# Side-chain swaps in an antibody Fv against an HxlR-family regulator

The binder covers a mostly helical surface of a bacterial HxlR-family transcriptional regulator, along with neighbouring loops and strands. Lysines and arginines lie around exposed isoleucine, methionine and tryptophan side chains. All structures and outcomes here are computed, and none has been tested experimentally.

Target sequence: MSTKNLYDGSCRIINSLNIISGKWKLPILCKLSPGNIRYNELKRQVRGITNIMLTRSLQELASHGLVVRIQHSNIPPHVEYGLTEHGKKLIPALDALKKWGEEQADFEQHEIKGYK

Starting Fv: VH: QVQLPESGPRLVKPSETLSLTCSVSGELTYTDNDELTWIRQHPGKGLEWIGNIFPDGYTEYSPSLKTRLTISIDTSKNQFYLRLNSATAADTAVYYCARFGYTLDDGNNSLHIDMVWGQGTTVTVSS VL: DIVMTQSPLSLPVTPGEPASISCRSSQSLDEDAGINALDWYLQKPGQSPQLLIYLVSNRASGVPDRFSGSGSGTYFTLKISRVEAEDVGVYYCMQNFQAPLTFGQGTKVEIK

Modelled complex:
């Protein structure tokens, strides 16, 4: 089976998932959904992320137009991050996928442990 | 250019508190990305991350030290501090402070890392 | 905690020859799109550690181009294309992917 012919670059779902894939990008997007947030508070909420990974992940999300960096002042620096209007459109799709994932976990639990 | 001298008592008695000060020779930056870090190096061994603090006071601690560890900052003095309670001989090490800065260029997708280490100070925990 | 394991722990070298140090992590350091948070440090004798390489392959400011890094996932390599006398010291890999930050045991590079 040739994956090149079956899964060419025209699949919008695959291309969309490639933009947000990885360990850190989805948690970041979820934590930005309620509103703009300072870097250190975002780092606090994304448990276990390192500075370099948070900074790099925010850079990647911004380069795709999903996240915006808002600098209020330079001295002292006051910076927030938030979802763009385009980025906010992704959140309902992620919520739908999360709900399906919970149903899948329940299905697997019953398939394994539902018989006594 | 930026220097991070460490200071504090070099000899600490067991069960007492190990306390160190890191002085930053330039004004501390207040970017959200600045990371002020303590790292130690045990005799004849490798490096161990202790924890860090950001200019707004947010801290992260190594899980192995968390119950005994406090890191704090005084931006008016350009200093940040390490306190490690209930010292034991296992805490004997060279202690380094470091400043890690991560900057995104708005007009470019370039990541810039500004990283400076102090010279280190040896702390011995001995009766 | 992500455990970092270096090999070799001691590396005697002859100036002008290549050298290679490997670093293995107990978990993948790969953020999608090939970004791997693996850094390399050098501690020269009597000095503080200094950053050589960040994110696998990016040389820090002032680091000569004879130093190069490669790898992904759980296996990473630092190469020195032609070792010079000033390159002696202890080399550390460090994962910067998730807290707590962890270092390899170190590789002591010394002249034969």
């Amino acid at each position: 089976m040739s994956t090149k012919n079956l899964y060419d670059g025209s699949c919008r779902i695959i291309n969309s998932l490639n933009i947000i894939s990885g360990k850190w990008k989805l948690p970041i997007l979820c934590k930005l959904s309620p509103g703009n947030i300072r870097y250190n508070e975002l780092k606090r909420q994304v448990r276990g992320i390192t500075n370099i990974m948070l900074t790099r992940s925010l850079q990647e999300l911004a380069s795709h137009g999903l996240v915006v960096r808002i600098q209020h002042s330079n001295i002292p620096p006051h910076v927030e991050y938030g979802l763009t209007e385009h980025g906010k459109k992704l959140i309902p799709a992620l919520d739908a996928l999360k709900k399906w994932g919970e149903e899948q976990a329940d299905f697997e639990q019953h398939e394994i442990k539902g018989y006594k | 250019q930026v220097q991070l001298p460490e200071s504090g008592p070099r000899l600490v008695k067991p069960s007492e508190t190990l306390s160190l000060t890191c002085s930053v020779s330039g004004e501390l930056t207040y970017t959200d990305n600045d990371e002020l870090t303590w790292i130690r190096q045990h005799p004849g061994k490798g490096l161990e991350w202790i924890g860090n603090i950001f200019p707004d006071g947010y801290t992260e601690y190594s899980p192995s030290l968390k119950t005994r560890l406090t890191i704090s900052i005084d931006t008016s003095k350009n200093q940040f501090y390490l306190r490690l309670n209930s010292a034991t001989a296992a805490d004997t090490a060279v202690y380094y402070c470091a400043r890690f800065g991560y900057t995104l260029d708005d007009g470019n997708n370039s990541l810039h890392i500004d990283m400076v280490w102090g010279q280190g100070t040896t702390v011995t925990v001995s009766s | 905690d992500i455990v970092m394991t270096q090999s070799p722990l001691s590396l005697p070298v002859t100036p002008g020859e290549p050298a290679s140090i490997s670093c293995r992590s107990s978990q993948s350091l790969d953020e999608d799109a090939g970004i791997n948070a693996l850094d390399w440090y050098l501690q020269k004798p009597g000095q503080s550690p200094q950053l050589l390489i960040y994110l696998v392959s990016n040389r820090a400011s002032g680091v000569p181009d004879r130093f190069s890094g490669s790898g992904s996932g759980t296996y990473f390599t630092l190469k020195i294309s032609r070792v010079e006398a000033e390159d002696v010291g202890v080399y550390y890999c460090m994962q910067n992917f998730q807290a707590p930050l962890t270092f390899g045991q170190g590789t002591k590079v010394e002249i034969k």

H: and L: mark the binder's heavy and light chains, each numbered sequentially, and target residues have no prefix. Each variant is built on and compared with the best design so far, called the reference. Its swaps carry forward only if it ranks better.

## 1. H:58 and L:32

Swapping Y to A at position H:58 and D to Y at L:32 leaves predicted affinity about level. Alanine gives up most of the packing against R44. The new tyrosine loses a hydrogen bond to S21 but bonds to the N18 backbone and lies against N18, I19, S21 and K25. Gain and loss may cancel.

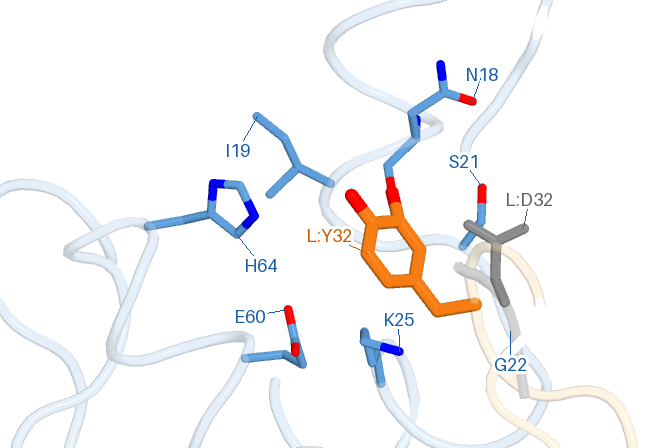
D to Y at L:32 near N18, I19, S21 and K25, with the old side chain gray, the new one orange and target residues blue. Dashes in these pictures mark polar contacts in a single prediction; some don't hold up in repeat predictions, and the text doesn't count them.

## 2. H:32, H:54, L:31 and L:32

With D to W at position H:32, F to Q at H:54, E to H at L:31 and D to N at L:32, the ranking barely moves. Tryptophan forfeits the R38 salt bridge, while glutamine replaces ring packing with hydrogen bonds to N40 and N51. Histidine trades bonds to the K23 and W24 backbone for one to S57, and asparagine keeps the S21 bond. The new polar contacts may offset those lost.

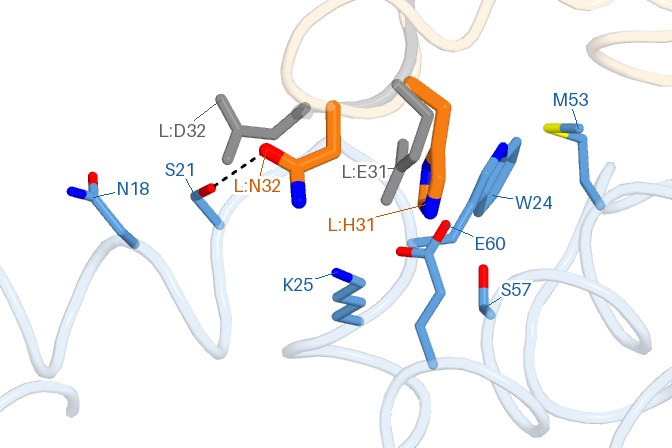
E to H at L:31 and D to N at L:32 near S21, W24, M53 and S57.

## 3. L:97 and L:99

F to L at position L:97 with A to H at L:99 has a neutral predicted effect. Leucine stops packing on W24, while histidine adds contact with T50. Both positions retain their hydrogen bonds, to W24 and G48 respectively, which use the binder's backbone and need no particular side chain.

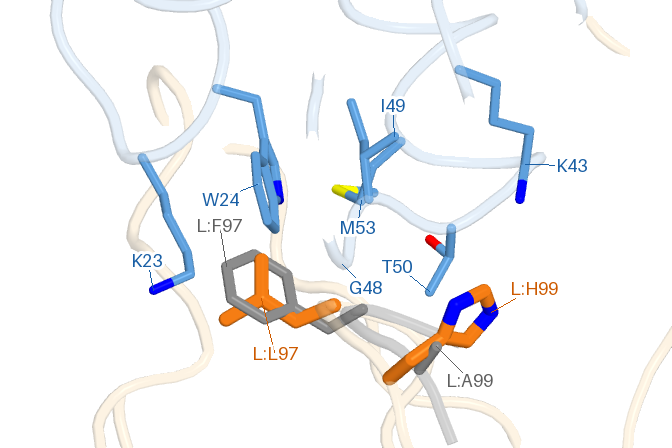
F to L at L:97 and A to H at L:99 near W24, G48 and T50.

## 4. L:35 and L:99

Predicted affinity rises with I to L at position L:35 and A to L at L:99, making this the reference. L:L35 still rests against R56 and now reaches M53. L:L99 preserves the G48 backbone bond and extends onto T50. Broader nonpolar contact plausibly explains the gain, though neither swap is isolated.

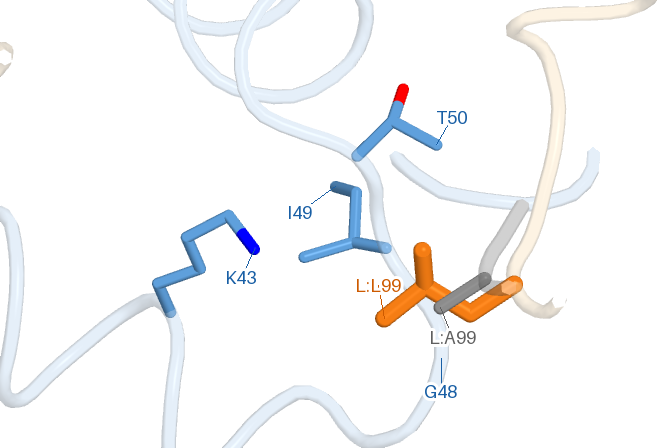
A to L at L:99 near G48 and T50.

## 5. H:102, H:107, L:35 and L:96

The variant with Y to L at position H:102, G to E at H:107, L to F at L:35 and N to S at L:96 scores above the reference and replaces it. H:L102 touches I52 and T55 as well as N51, and L:F35 adds I52 to its contacts with M53 and R56. Serine keeps the backbone bond to T50 but withdraws from I52, while H:E107 makes no lasting contact. Hydrophobic enclosure of I52 may drive the improvement.

Nearby, L:D32 leaves S21. In this reference it forms salt bridges with K25 and R56, close to the like-charged E60.

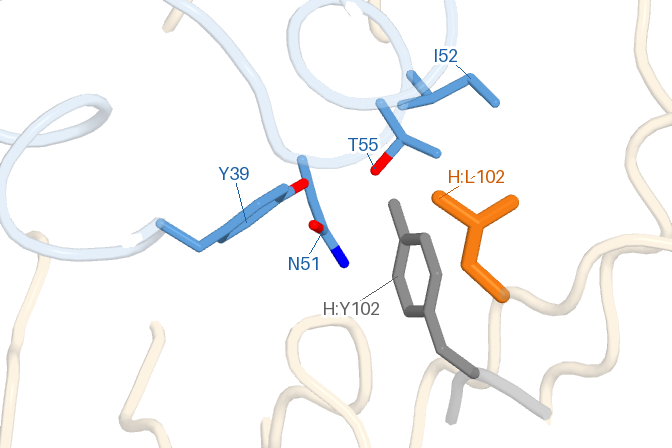
Y to L at H:102 near N51, I52 and T55.

## 6. H:32, H:35, H:104 and L:27

Predicted affinity falls sharply for D to N at position H:32, E to R at H:35, L to R at H:104 and Q to M at L:27. The variant cannot be placed reliably on the target, so its contacts are unknown. In the reference, H:D32 bonds to Y81 and H:L104 packs against Q59. Removing acids and adding arginines could be unfavourable against this basic surface.

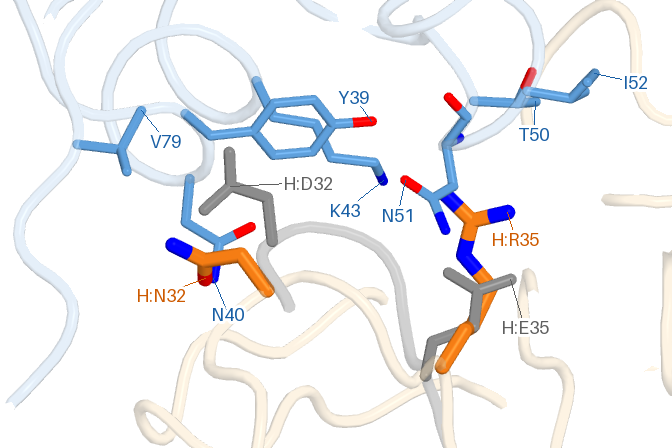
D to N at H:32 and E to R at H:35, laid onto the reference pose near Y39, K43 and N51.

## 7. H:33 and L:37

N to D at position H:33 plus A to G at L:37 ranks worse. Both original residues only graze the target. Aspartate now packs against Y39, glycine loses a faint contact with I52, and H:D32 gains a salt bridge to R38. These contacts do not explain the decline.

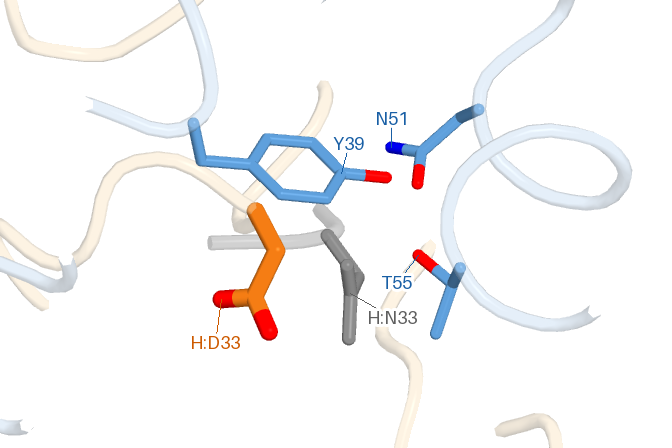
N to D at H:33 near Y39, N51 and T55.

## 8. H:34, H:56, H:109 and L:96

D to S at position H:34, D to Q at H:56, N to D at H:109 and S to D at L:96 together score level with the reference. H:34 remains out of contact, and glutamine preserves the N40 hydrogen bond. H:109 loses its backbone bond to Q59, while L:D96 keeps the T50 bond and touches I52. The exchanges appear roughly balanced.

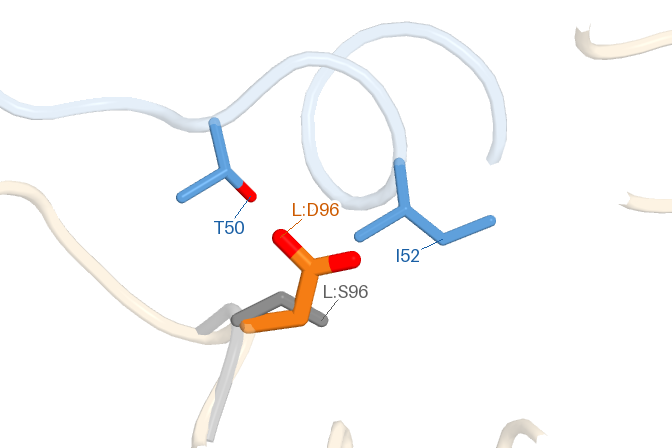
S to D at L:96 near T50 and I52.

## 9. L:31, L:32, L:35 and L:99

The predicted effect is strongly negative for E to Q at position L:31, D to R at L:32, F to Q at L:35 and L to Q at L:99. L:Q31 loses the K23 backbone bond but bonds to S57. Arginine pairs with E60, abandoning the K25 and R56 salt bridges and bringing positive charge near K25.

The glutamines at L:35 and L:99 also find hydrogen bonds, but stop covering I52, M53 and T50. H:L102 leaves I52 too. The added polar contacts seem unable to repay the lost packing and charge pairing.

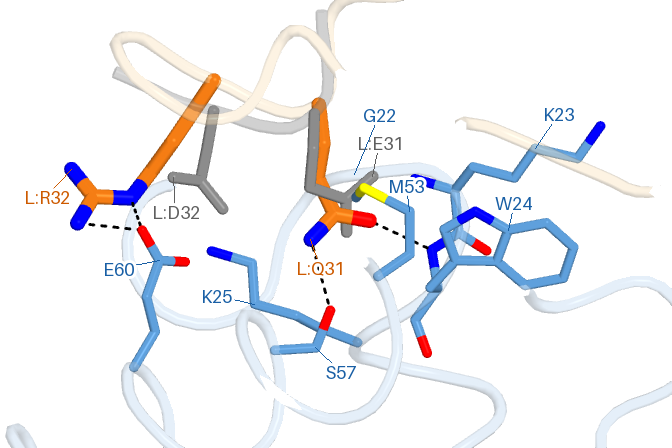
E to Q at L:31 and D to R at L:32 near K23, K25, S57 and E60.

## 10. H:33, L:32, L:97 and L:98

Predicted affinity holds steady with N to T at position H:33, D to S at L:32, F to Y at L:97 and Q to E at L:98. H:T33 packs on Y39 and bonds through its backbone to N51. Serine replaces the salt bridges with hydrogen bonds to K25 and E60, suggesting that a small polar group can suffice here. Tyrosine preserves the ring contacts, and glutamate turns the K23 hydrogen bond into a salt bridge.

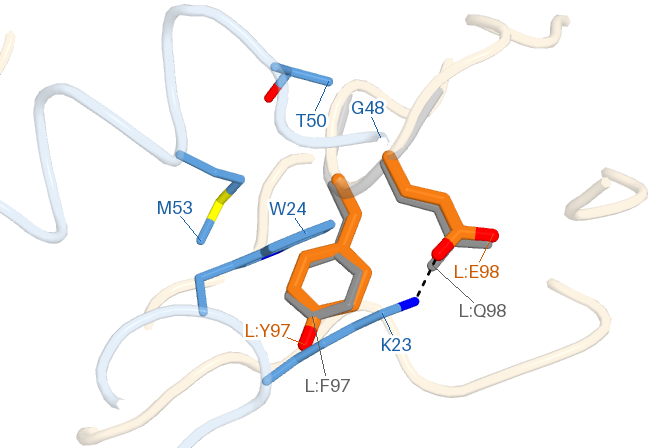
F to Y at L:97 and Q to E at L:98 near K23, W24 and M53.

## 11. H:115, L:30, L:97 and L:98

Combining M to E at position H:115, D to V at L:30, F to Y at L:97 and Q to E at L:98 scores below the reference. The last two swaps make the same contacts as in variant 10, and the first two have no stable target contact before or after. They might disturb loop shape, or the other swaps in variant 10 might have masked a cost.

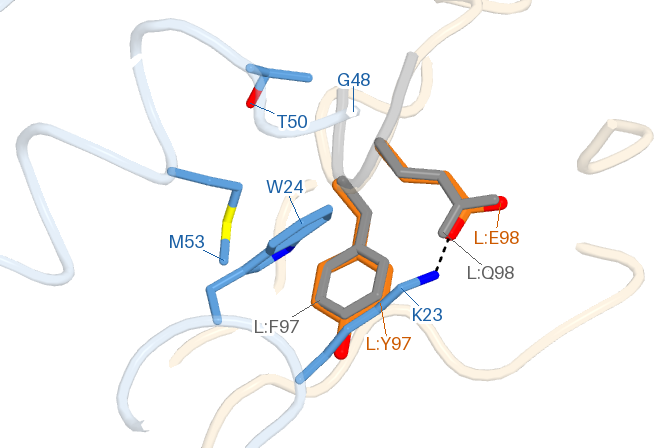
F to Y at L:97 and Q to E at L:98 beside K23, W24 and M53.

## 12. H:58, L:32, L:55 and L:96

Y to V at position H:58, D to L at L:32, L to M at L:55 and S to L at L:96 rank much worse. Valine keeps R44 but loses N40, while L:M55 and L:L96 both touch I52. L:L32 loses the salt bridges and lies against E60. A hydrocarbon among charged residues, unable to hydrogen-bond with them, is a plausible cause.

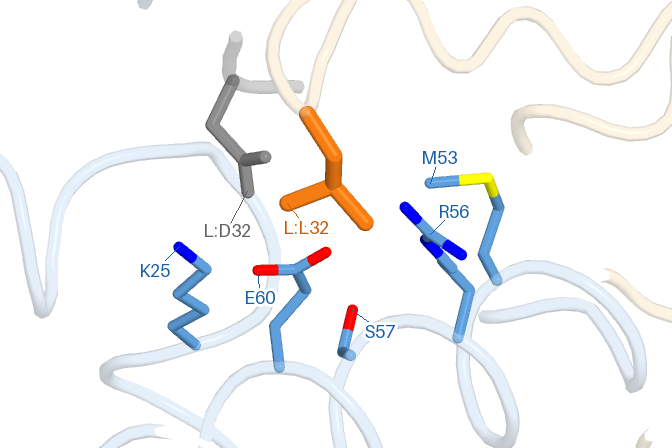
D to L at L:32 near K25, R56 and E60.

## 13. H:33, H:54, L:31 and L:35

Predicted affinity decreases with N to T at position H:33, F to P at H:54, E to R at L:31 and F to L at L:35. Threonine repeats its contacts from variant 10, but proline loses K43 and leucine loses I52. Arginine leaves W24 and M53 and sits near the like-charged K23, which no longer bonds to L:Q98. Repulsion and thinner packing may both contribute.

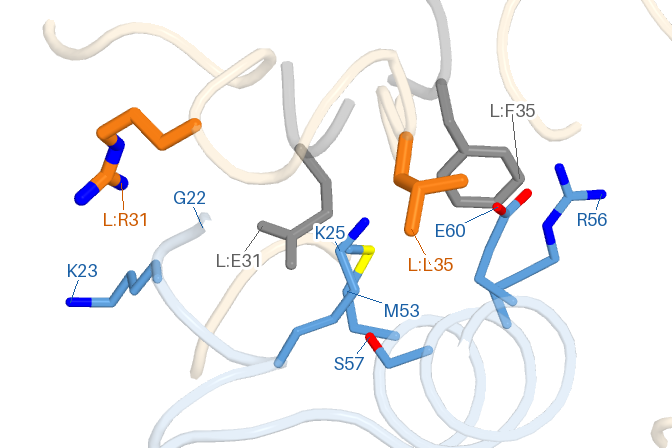
E to R at L:31 and F to L at L:35 near K23, M53 and R56.

## 14. H:32, H:109, L:31 and L:97

D to M at position H:32, N to L at H:109, E to F at L:31 and F to L at L:97 have a negative predicted effect. Methionine loses Y39 and Y81, whereas H:L109 keeps the Q59 bond and adds packing. L:F31 touches M53 and R56 but leaves W24, and L:L97 stops packing on W24 and M53. Since that leucine was tolerated in variant 3, the combined retreat from W24 may matter more.

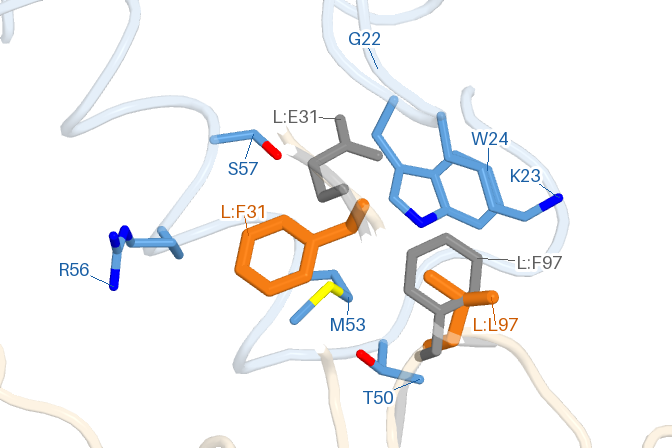
E to F at L:31 and F to L at L:97 near K23, W24 and M53.

## 15. H:54, H:60, H:100 and L:35

This variant carries F to W at position H:54, E to Q at H:60, F to Y at H:100 and F to L at L:35, and it ranks worse. Tryptophan shifts from N40 to N51, and H:100 stays marginal. Glutamine exchanges the K43 salt bridge for a bond to the I49 backbone. Leucine again misses I52, consistent with an advantage for the larger ring.

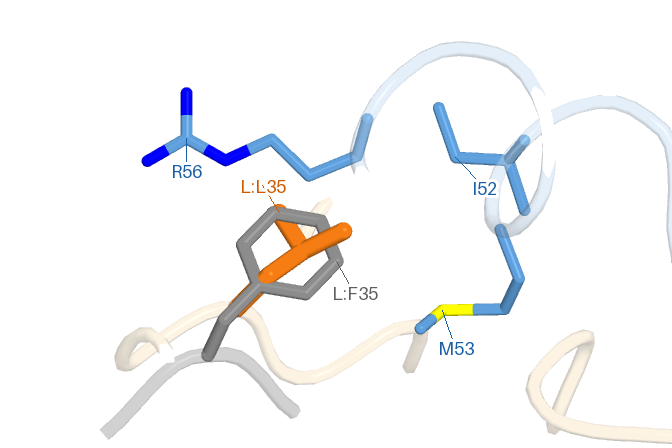
F to L at L:35 near I52, M53 and R56.

## 16. H:58, H:100, L:32 and L:97

With Y to F at position H:58, F to Y at H:100, D to Y at L:32 and F to W at L:97, predicted affinity falls. H:Y100 gains packing on N51 and I52, but H:F58 loses N40 and L:W97 loses both its packing and its bond with W24. L:Y32 touches only N18. Unlike in variant 1, it displaces salt bridges to K25 and R56, which may make it costlier here.

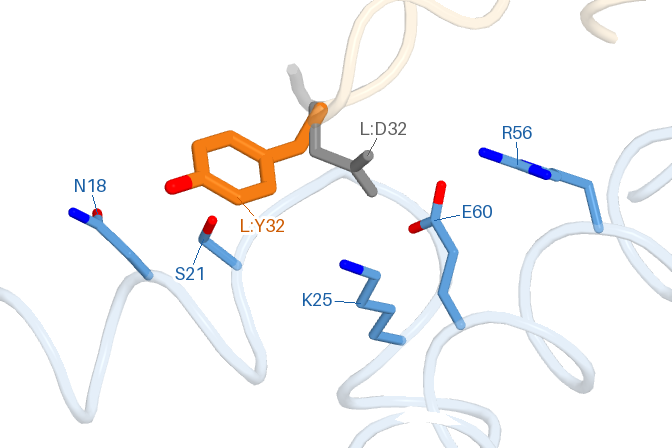
D to Y at L:32 near N18, K25 and R56.

## 17. H:30, H:56, L:27 and L:55

Y to R at position H:30, D to N at H:56, Q to R at L:27 and L to G at L:55 score below the reference. H:30 loses a faint contact with P77, and asparagine fails to keep the N40 hydrogen bond. L:R27 brings positive charge near K23, while glycine removes packing against I52. Any of these could contribute.

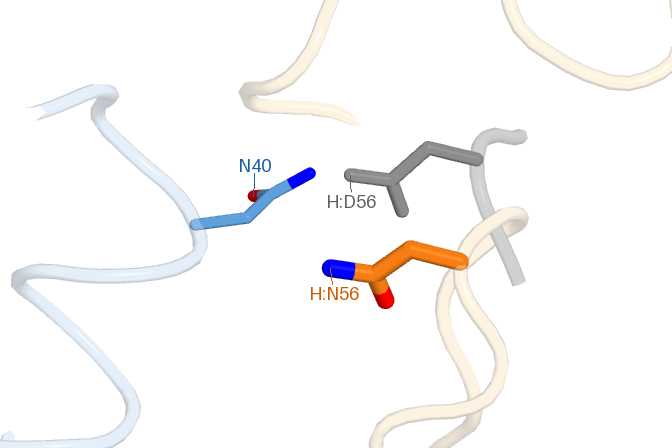
D to N at H:56 near N40.

## The best design

Variant 5 is the overall best, scoring far above the start with a confidently predicted interface. It carries Y to L at position H:102, G to E at H:107, I to F at L:35, N to S at L:96 and A to L at L:99.

Final Fv: VH: QVQLPESGPRLVKPSETLSLTCSVSGELTYTDNDELTWIRQHPGKGLEWIGNIFPDGYTEYSPSLKTRLTISIDTSKNQFYLRLNSATAADTAVYYCARFGLTLDDENNSLHIDMVWGQGTTVTVSS VL: DIVMTQSPLSLPVTPGEPASISCRSSQSLDEDAGFNALDWYLQKPGQSPQLLIYLVSNRASGVPDRFSGSGSGTYFTLKISRVEAEDVGVYYCMQSFQLPLTFGQGTKVEIK

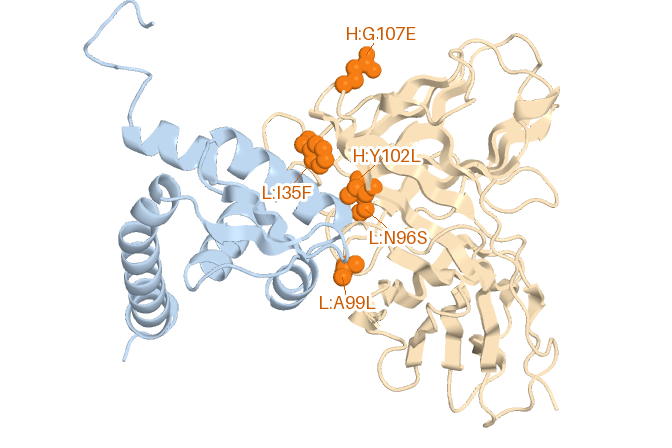
The final complex, with the target pale blue, the binder pale orange and side chains that differ from the start as orange spheres.

## What the target wants

Because the swaps come in groups, these preferences are inferences. The predictions favor hydrophobic cover over I52 and M53, with phenylalanine at L:35 and leucine at H:102, supported by L:L55 and H:I113. Phenylalanine or tyrosine suits L:97 against W24. Leucine at L:99 covers T50, and the backbones of L:96, L:97 and L:99 bond to T50, W24 and G48.

Around this patch, the predictions favor acidic or polar partners: L:E31 at the K23 and W24 backbone, aspartate or serine at L:32 near K25, H:E60 opposite K43, and hydrogen bonds from H:32 to Y81 and H:56 to N40. They disfavor arginine near K23 or K25, bulky hydrophobic replacements for the salt-bridged L:D32, and swaps that uncover I52 or withdraw both L:31 and L:97 from W24.